The site on this LysR-family transcriptional regulator from the Pseudomonas syringae group posed a problem of mixed chemistry. Its helices and loops set alanines, leucines and a valine among acidic side chains and arginines, so a binder had to cover nonpolar surface while accommodating charges of both signs. The binder was a nanobody, with residues numbered sequentially along each chain rather than by an antibody scheme. All structures and binding outcomes here were computed, not measured.

Target sequence: MTITRTAWPCWSEAILRSKSEPQGRVVISCPPALAAMGFNETIARFAAEHPKVQIQVESTNRRVDPLTENIDIALRVRFPPLEDDGLVVKKLGHSAQRLVARADLAARLSATPSLDALSTLPSLDMPSSNHEHRWLLETQPGHYAEIRHTPRLISSDLDMMLQAALQGVGVAQLPELIVREALQDGRLVELFSEHRPKCGIVHAVFASRRGLLPAVRGLLDVFETSFKELSLSPDSLYCSLNRTNSRIQDH

Starting nanobody: EVQLVESGGGLVQPGGSLRLSCAASGFALRYITMSWVRQAPGKGLEWIGRIFPAGNTNYNPSLKSLVTISRDNSKNTLYLQMNSLRAEDTATYYCARALGMGSDDPFYGIDYWGQGTTVTVSS

This is the structural model for those sequences.
């Protein structure tokens, strides 16, 4: 068979996949917050370096099923373990969390505030299935104080929560990567940095029944490398050490 | 009640060094952007620099080689280290807290000032 033009039948993608260089179509599902934290740049750089790859990125906070929804890689942030049959889960790293507020809310705290003082401040949160809103703030390695609050604004969109925090609507728990610049320039302040919230776990979920395509494998590798570079800080390493130590101390 | 009390001023020889202190009460200094400002006799206010809650600092470019701002959050105290002092550094030095952000004006959002401590650089 001789191929002399760029207009192709669908079967030609299967032939290209056997050649071990990244090529073909890849569909990625990504939460908007992860995309904004640096995954957009990582995906775009991979595409620039691999011109034979077509990448489609679907931005959603919905838990997608790669097997039924024609998604090759689903990026997720989870706190509970993942138990998906027929799927591979690759842990990419931890998402360090911060409790943040605008300076005028922070100024309402006394010089030596207790954690209970948080109940005197307005708050923000994501939706909760049982209508309960609480922060789990670390008091000892692996041990958490539960602080209940009633949010003034509830959103699953972390950019919405960031904007509300910047406007002084309330105290929020947000990923460190999202608030890094606002903390450095003082638009937001971290509250109770000695009692940081439980870390999130960033995963990639994908199907691998016939072995990984080079494009999928290549993307997974750059996701892991890029996330480590973006999130490497003493705080990110602390998340990993604390989780290991707390499992030991539970015994 | 918010209070800011500067101390450590006095007479210093040219070329000398001095560390000023600002004791804060009524709020947690660790959460608040804090500034140092000075006023030479008969002159306007001159912003020296600030420290953000994260611990990073920002200085007046004309003074940045001469000064260092630091804090001790356990003592709720802000510091200004000054080196290689000159006669033109004679001034009253104030600490100030700032709740406002988003402006290139370093005085934006200052809501409390200390009473000041006087530094005199003279042979």
């Amino acid at each position: 068979m001789t191929i002399t033009r760029t207009a192709w039948p669908c079967w030609s993608e299967a032939i290209l996949r056997s050649k071990s260089e990244p090529q073909g179509r890849v569909v990625i599902s990504c939460p908007p917050a992860l995309a904004a934290m640096g995954f957009n740049e990582t995906i775009a750089r991979f595409a620039a370096e691999h011109p034979k790859v077509q990448i489609q990125v679907e931005s959603t906070n919905r838990r997608v099923d790669p097997l039924t929804e024609n998604i090759d890689i689903a990026l997720r942030v989870r706190f509970p373990p993942l138990e998906d049959d027929g799927l591979v889960v690759k842990k990419l790293g931890h998402s360090a969390q911060r409790l943040v507020a605008r300076a005028d809310l922070a100024a309402r705290l006394s010089a030596t505030p207790s954690l209970d003082a948080l109940s005197t401040l307005p708050s923000l949160d994501m939706p909760s299935s049982n209508h309960e809103h609480r922060w789990l703030l670390e008091t000892q390695p692996g041990h958490y104080a539960e602080i209940r609050h009633t949010p003034r604004l509830i959103s699953s969109d972390l950019d919405m929560m960031l904007q509300a925090a910047l406007q002084g609507v309330g105290v929020a728990q947000l990923p460190e990567l999202i608030v890094r610049e606002a903390l450095q320039d003082g638009r937001l302040v971290e509250l109770f940095s000695e009692h940081r919230p439980k870390c999130g776990i960033v995963h990639a979920v994908f199907a691998s029944r016939r072995g990984l395509l080079p494009a999928v494998r290549g993307l997974l590798d750059v996701f892991e490398t890029s996330f480590k570079e973006l999130s490497l800080s003493p705080d990110s390493l602390y998340c990993s050490l604390n989780r290991t130590n707390s499992r030991i101390q539970d015994h | 009640e918010v209070q800011l009390v500067e101390s450590g001023g006095g007479l210093v020889q040219p070329g000398g060094s001095l560390r000023l202190s600002c004791a804060a009460s009524g709020f947690a200094l660790r959460y608040i952007t804090m500034s140092w400002v000075r006023q030479a006799p008969g002159k306007g206010l001159e912003w020296i620099g600030r420290i953000f809650p994260a611990g990073n600092t920002n200085y007046n470019p004309s003074l940045k080689s001469l000064v260092t701002i630091s804090r001790d959050n356990s003592k709720n105290t802000l510091y200004l280290q000054m080196n290689s002092l000159r006669a033109e550094d004679t001034a009253t030095y104030y600490c100030a807290r700032a709740l406002g952000m988003g402006s290139d004006d370093p005085f934006y959002g200052i809501d409390y000032w200390g009473q000041g401590t006087t530094v005199t650089v003279s042979s």

## Variant 1: M101D

The swap M101D put an acid in CDR3, in place of a methionine that rested against target G186. With this change, the nanobody was predicted to bind better than the start, and it became the best design so far. The aspartate lay against target R187, and binder Y31 gained a contact with target V189. Opposite charges may have helped, although no salt bridge appeared.

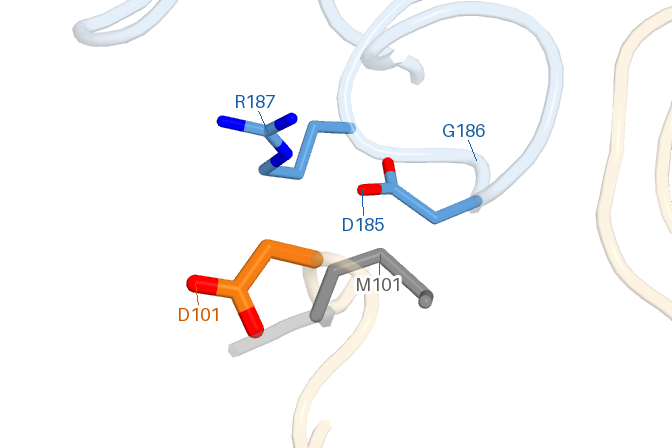
M101D beside target D185, G186 and R187, with the old side chain gray, the new one orange and target residues blue. These views use one predicted model apiece and draw its polar contacts as dashes; the text goes by what most predictions agree on, which may be fewer bonds.

## Variant 2: G100L

G100L gave a side chain to a CDR3 glycine that only grazed target G186. It left the nanobody a weaker predicted binder than the best design so far and was dropped. The leucine reached target R102, but binder Y31 lost its contact with target L109. In this background, fitting the leucine may have cost some packing elsewhere.

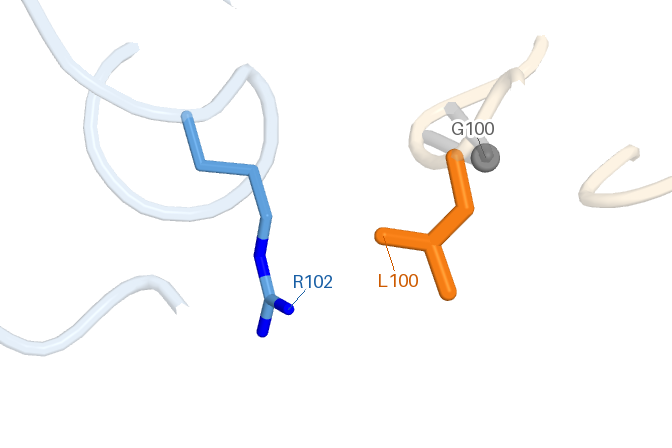
G100L beside target R102.

## Variant 3: F52L/P53I

F52L/P53I changed adjacent CDR2 residues, a phenylalanine lying against target D185 and a proline against target V189. In predicted binding, the advantage went to the best design so far by a wide margin. The variant could not be placed reliably on the target, so there were no new contacts to read, and this result alone could not assign the loss to either swap.

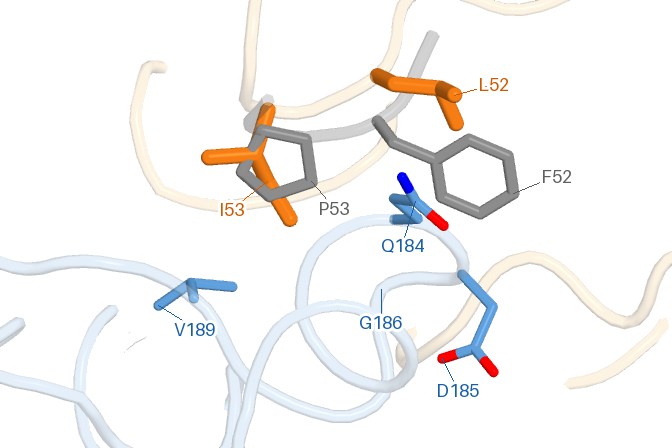
F52L/P53I with target Q184, D185, G186 and V189.

## Variant 4: F27V

F27V shrank a CDR1 phenylalanine that only brushed target A107, L109, S110 and A111. With valine there, the nanobody was expected to bind far worse, and no dependable complex emerged. Such light contacts did not explain so large a loss. The ring may instead have supported the shape of CDR1.

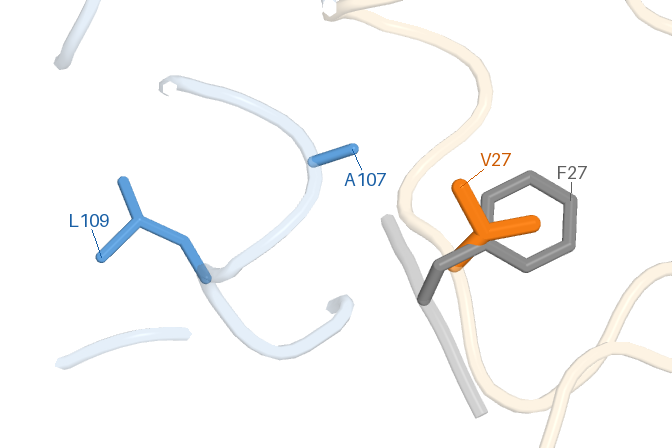
F27V near target A107 and L109.

## Variant 5: F52L

F52L alone replaced the ring that lay against target D185, leaving binder P53 intact. The nanobody ended up a stronger predicted binder, and the best design so far now carried F52L/M101D. Leucine kept the D185 contact, perhaps fitting it more comfortably than the larger ring. Since variant 3 differed from this one only by P53I, its loss pointed to the proline swap.

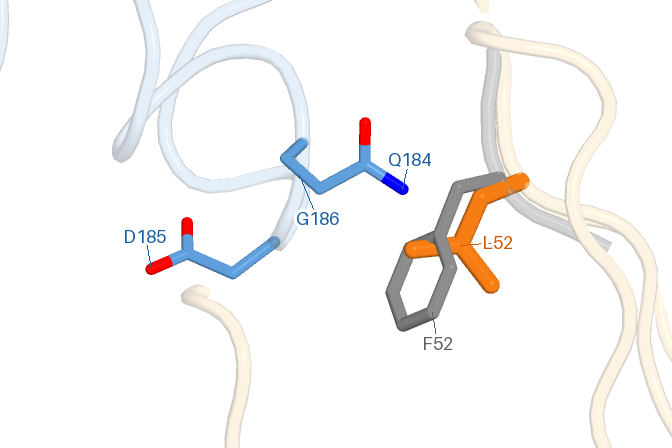
F52L with target Q184, D185 and G186.

## Variant 6: L99Y

L99Y introduced a phenol ring where a CDR3 leucine sat against target A103 and D104. The computed comparison strongly favored the best design so far. The variant had no trustworthy binding orientation, possibly because tyrosine was too long and rigid to sit so close to the target helix.

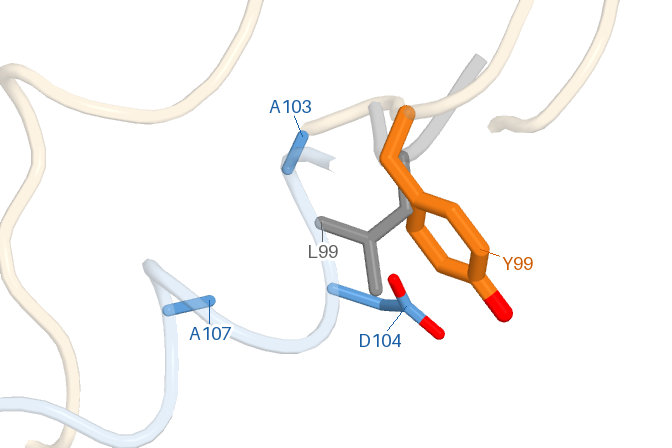
L99Y beside target A103, D104 and A107.

## Variant 7: F27Q

F27Q put a polar amide in place of the ring that skimmed target A107, L109, S110 and A111. If this swap was made, predicted binding became far worse, and the nanobody's placement was uncertain. Neither a small hydrophobic residue nor a flexible polar one had stood in for phenylalanine, which was consistent with a structural role for the ring.

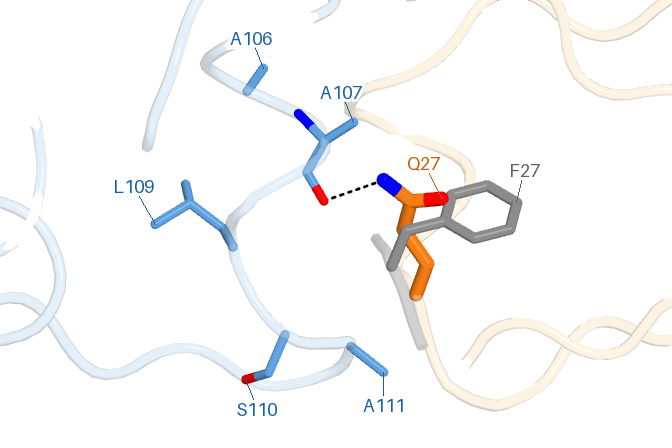
F27Q near target A106, A107, L109, S110 and A111.

## Variant 8: P53Y/R97I

P53Y/R97I replaced the proline against target V189 and a CDR3 arginine with only a glancing contact to target A107. The pair produced a much weaker predicted binder, with no convincing arrangement on the target. Both variants lacking this proline had fared badly, suggesting that its backbone constraint helped shape CDR2, though R97I could also have contributed here.

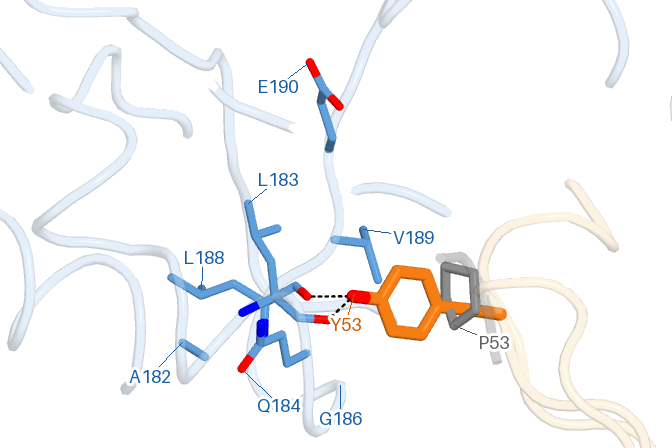
P53Y with target A182, L183, Q184, G186, L188, V189 and E190.

## Variant 9: L99R/D101W

L99R/D101W brought large side chains into CDR3, where the leucine met target A103 and D104 and the aspartate by now only just reached target R187. The best design so far held a large advantage in modelled binding. No reliable complex was available to explain it. Crowding at either position was plausible, as was a cost for burying the arginine's charge.

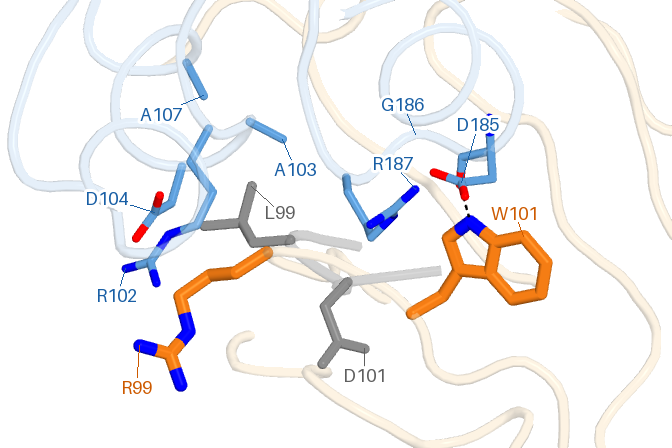
L99R/D101W with target R102, A103, D104, A107, D185, G186 and R187.

## Variant 10: G100L/D101M

G100L/D101M replaced the glycine grazing target G186 and the aspartate grazing target R187, restoring the original methionine. With both swaps made, the nanobody was predicted to bind better, and they were carried forward alongside F52L. Binder L100 leaned on target R102, while M101 spanned target G186 and R187. These nonpolar side chains may have covered the arginines' hydrocarbon stems. Context evidently mattered, since G100L had hurt alongside binder F52 and D101, and aspartate had earlier beaten methionine. Neither swap could take sole credit.

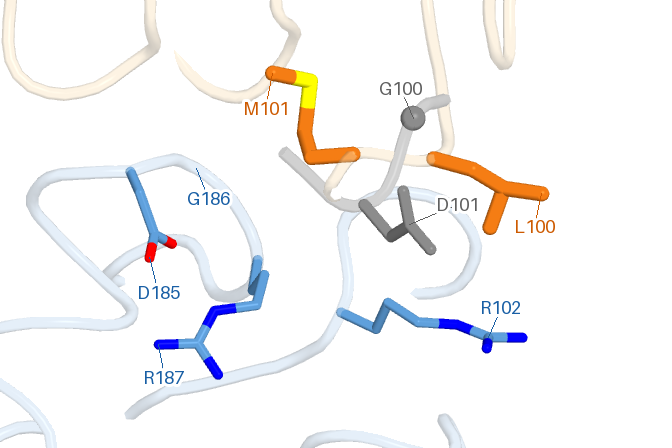
G100L/D101M with target R102, D185, G186 and R187.

## Variant 11: L100F

L100F made the residue leaning on target R102 aromatic. The nanobody ended up with about the same predicted binding as the best design so far, so leucine stayed. The ring reached both R102 and D104 of the target, but binder L99 lost target A107 and binder M101 lost target R187. The gain and losses may have cancelled.

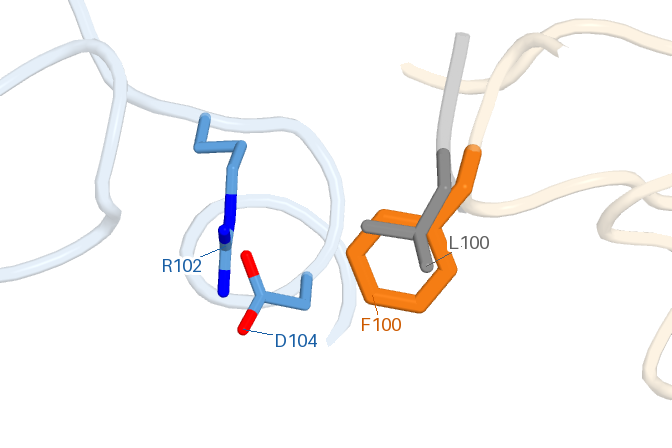
L100F beside target R102 and D104.

## Variant 12: Y31N/L99V

Y31N/L99V shortened side chains in CDR1 and CDR3. The tyrosine had nestled against target A106 and L191 and hydrogen-bonded to the backbone of target F192, while the leucine had covered target D104 and A107. On predicted binding, the best design so far came out far ahead. The variant's position was unresolved, and lost packing at either site or loss of the hydrogen bond could have been responsible.

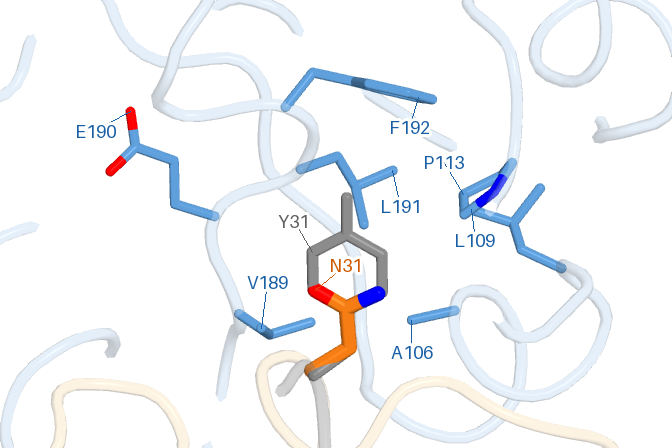
Y31N, laid onto the earlier design's pose, with target A106, L109, P113, V189, E190, L191 and F192.

## Variant 13: I32T/L99K

I32T/L99K put polar residues against the target helix, where the CDR1 isoleucine met A103 and A107 and the leucine met D104 and A107. With these swaps, binding was expected to be far worse. Threonine made no lasting target contact, and lysine kept only target D104, without a salt bridge. Binder L100 picked up target D104, while binder M101 lost target R187. Uncovering the helix's alanines was a likely cost, though the swaps' effects could not be separated.

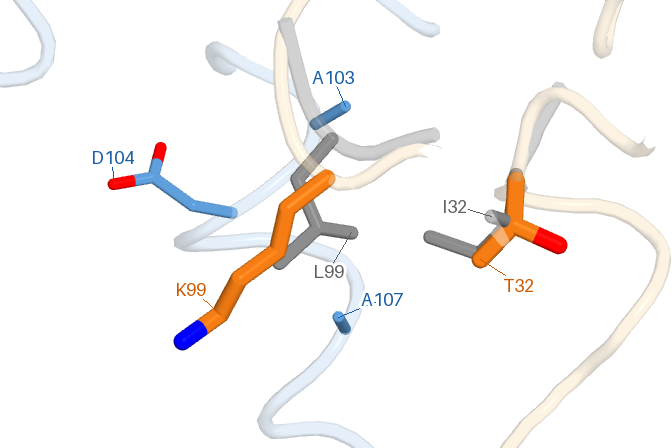
I32T/L99K with target A103, D104 and A107.

## Variant 14: N56K/L99A

N56K/L99A replaced a CDR2 asparagine hydrogen-bonded to the backbone of target Q184 and trimmed the leucine against target D104 and A107. The result was a far weaker predicted binder that could not be positioned with any certainty. The loss may have come from the hydrogen bond, the leucine's bulk or both.

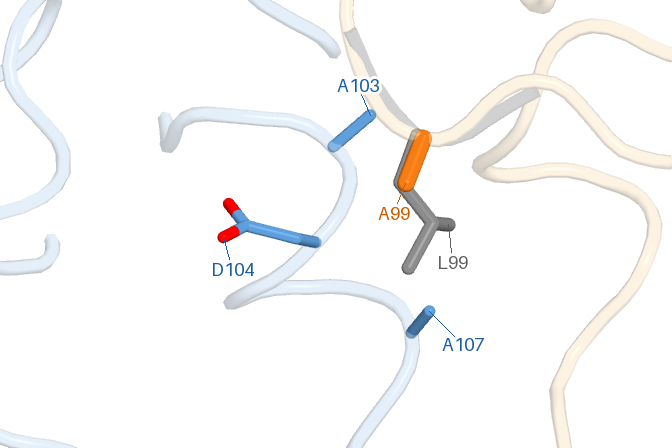
L99A beside target A103, D104 and A107.

## What the target wanted

The best design overall was variant 10, which differed from the start by F52L/G100L. It was predicted to bind far better than the start, with moderate confidence in its modelled interface.

Final nanobody: EVQLVESGGGLVQPGGSLRLSCAASGFALRYITMSWVRQAPGKGLEWIGRILPAGNTNYNPSLKSLVTISRDNSKNTLYLQMNSLRAEDTATYYCARALLMGSDDPFYGIDYWGQGTTVTVSS

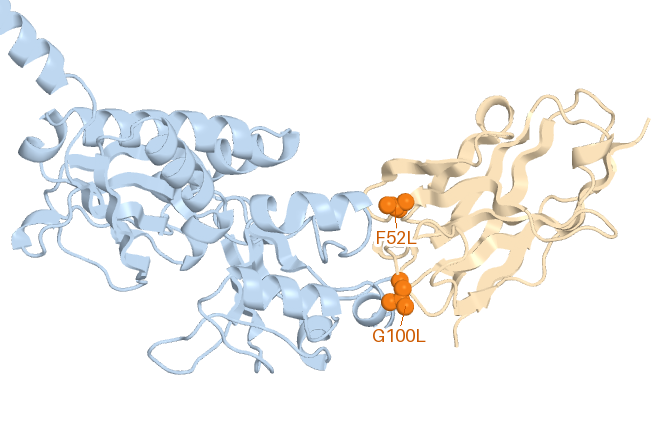
The whole final complex, with the target pale blue, the binder pale orange and the side chains changed by F52L/G100L as orange spheres.

The predictions favored medium-sized nonpolar side chains over the target helix at A103, D104 and A107, supplied by binder I32 and L99. Alongside M101, which covered target G186 and R187, either leucine or phenylalanine at binder position 100 served against target R102. In CDR2, leucine was preferred to phenylalanine at 52 against target D185, with proline kept at 53 against target V189.

The best model also retained hydrogen bonds from binder Y31 and N56 to the target backbone at F192 and Q184, respectively, though neither binder residue was changed alone. Binder R30 formed a salt bridge with target E194 and binder A28 touched target A111, both untested.

The predictions argued against replacing binder F27, despite its slight contact, or P53. Every variant that replaced L99 also fared far worse, although only tyrosine was tried alone. They favored keeping that leucine and avoiding aromatic, charged or smaller substitutes, and they suggested choosing binder positions 100 and 101 together.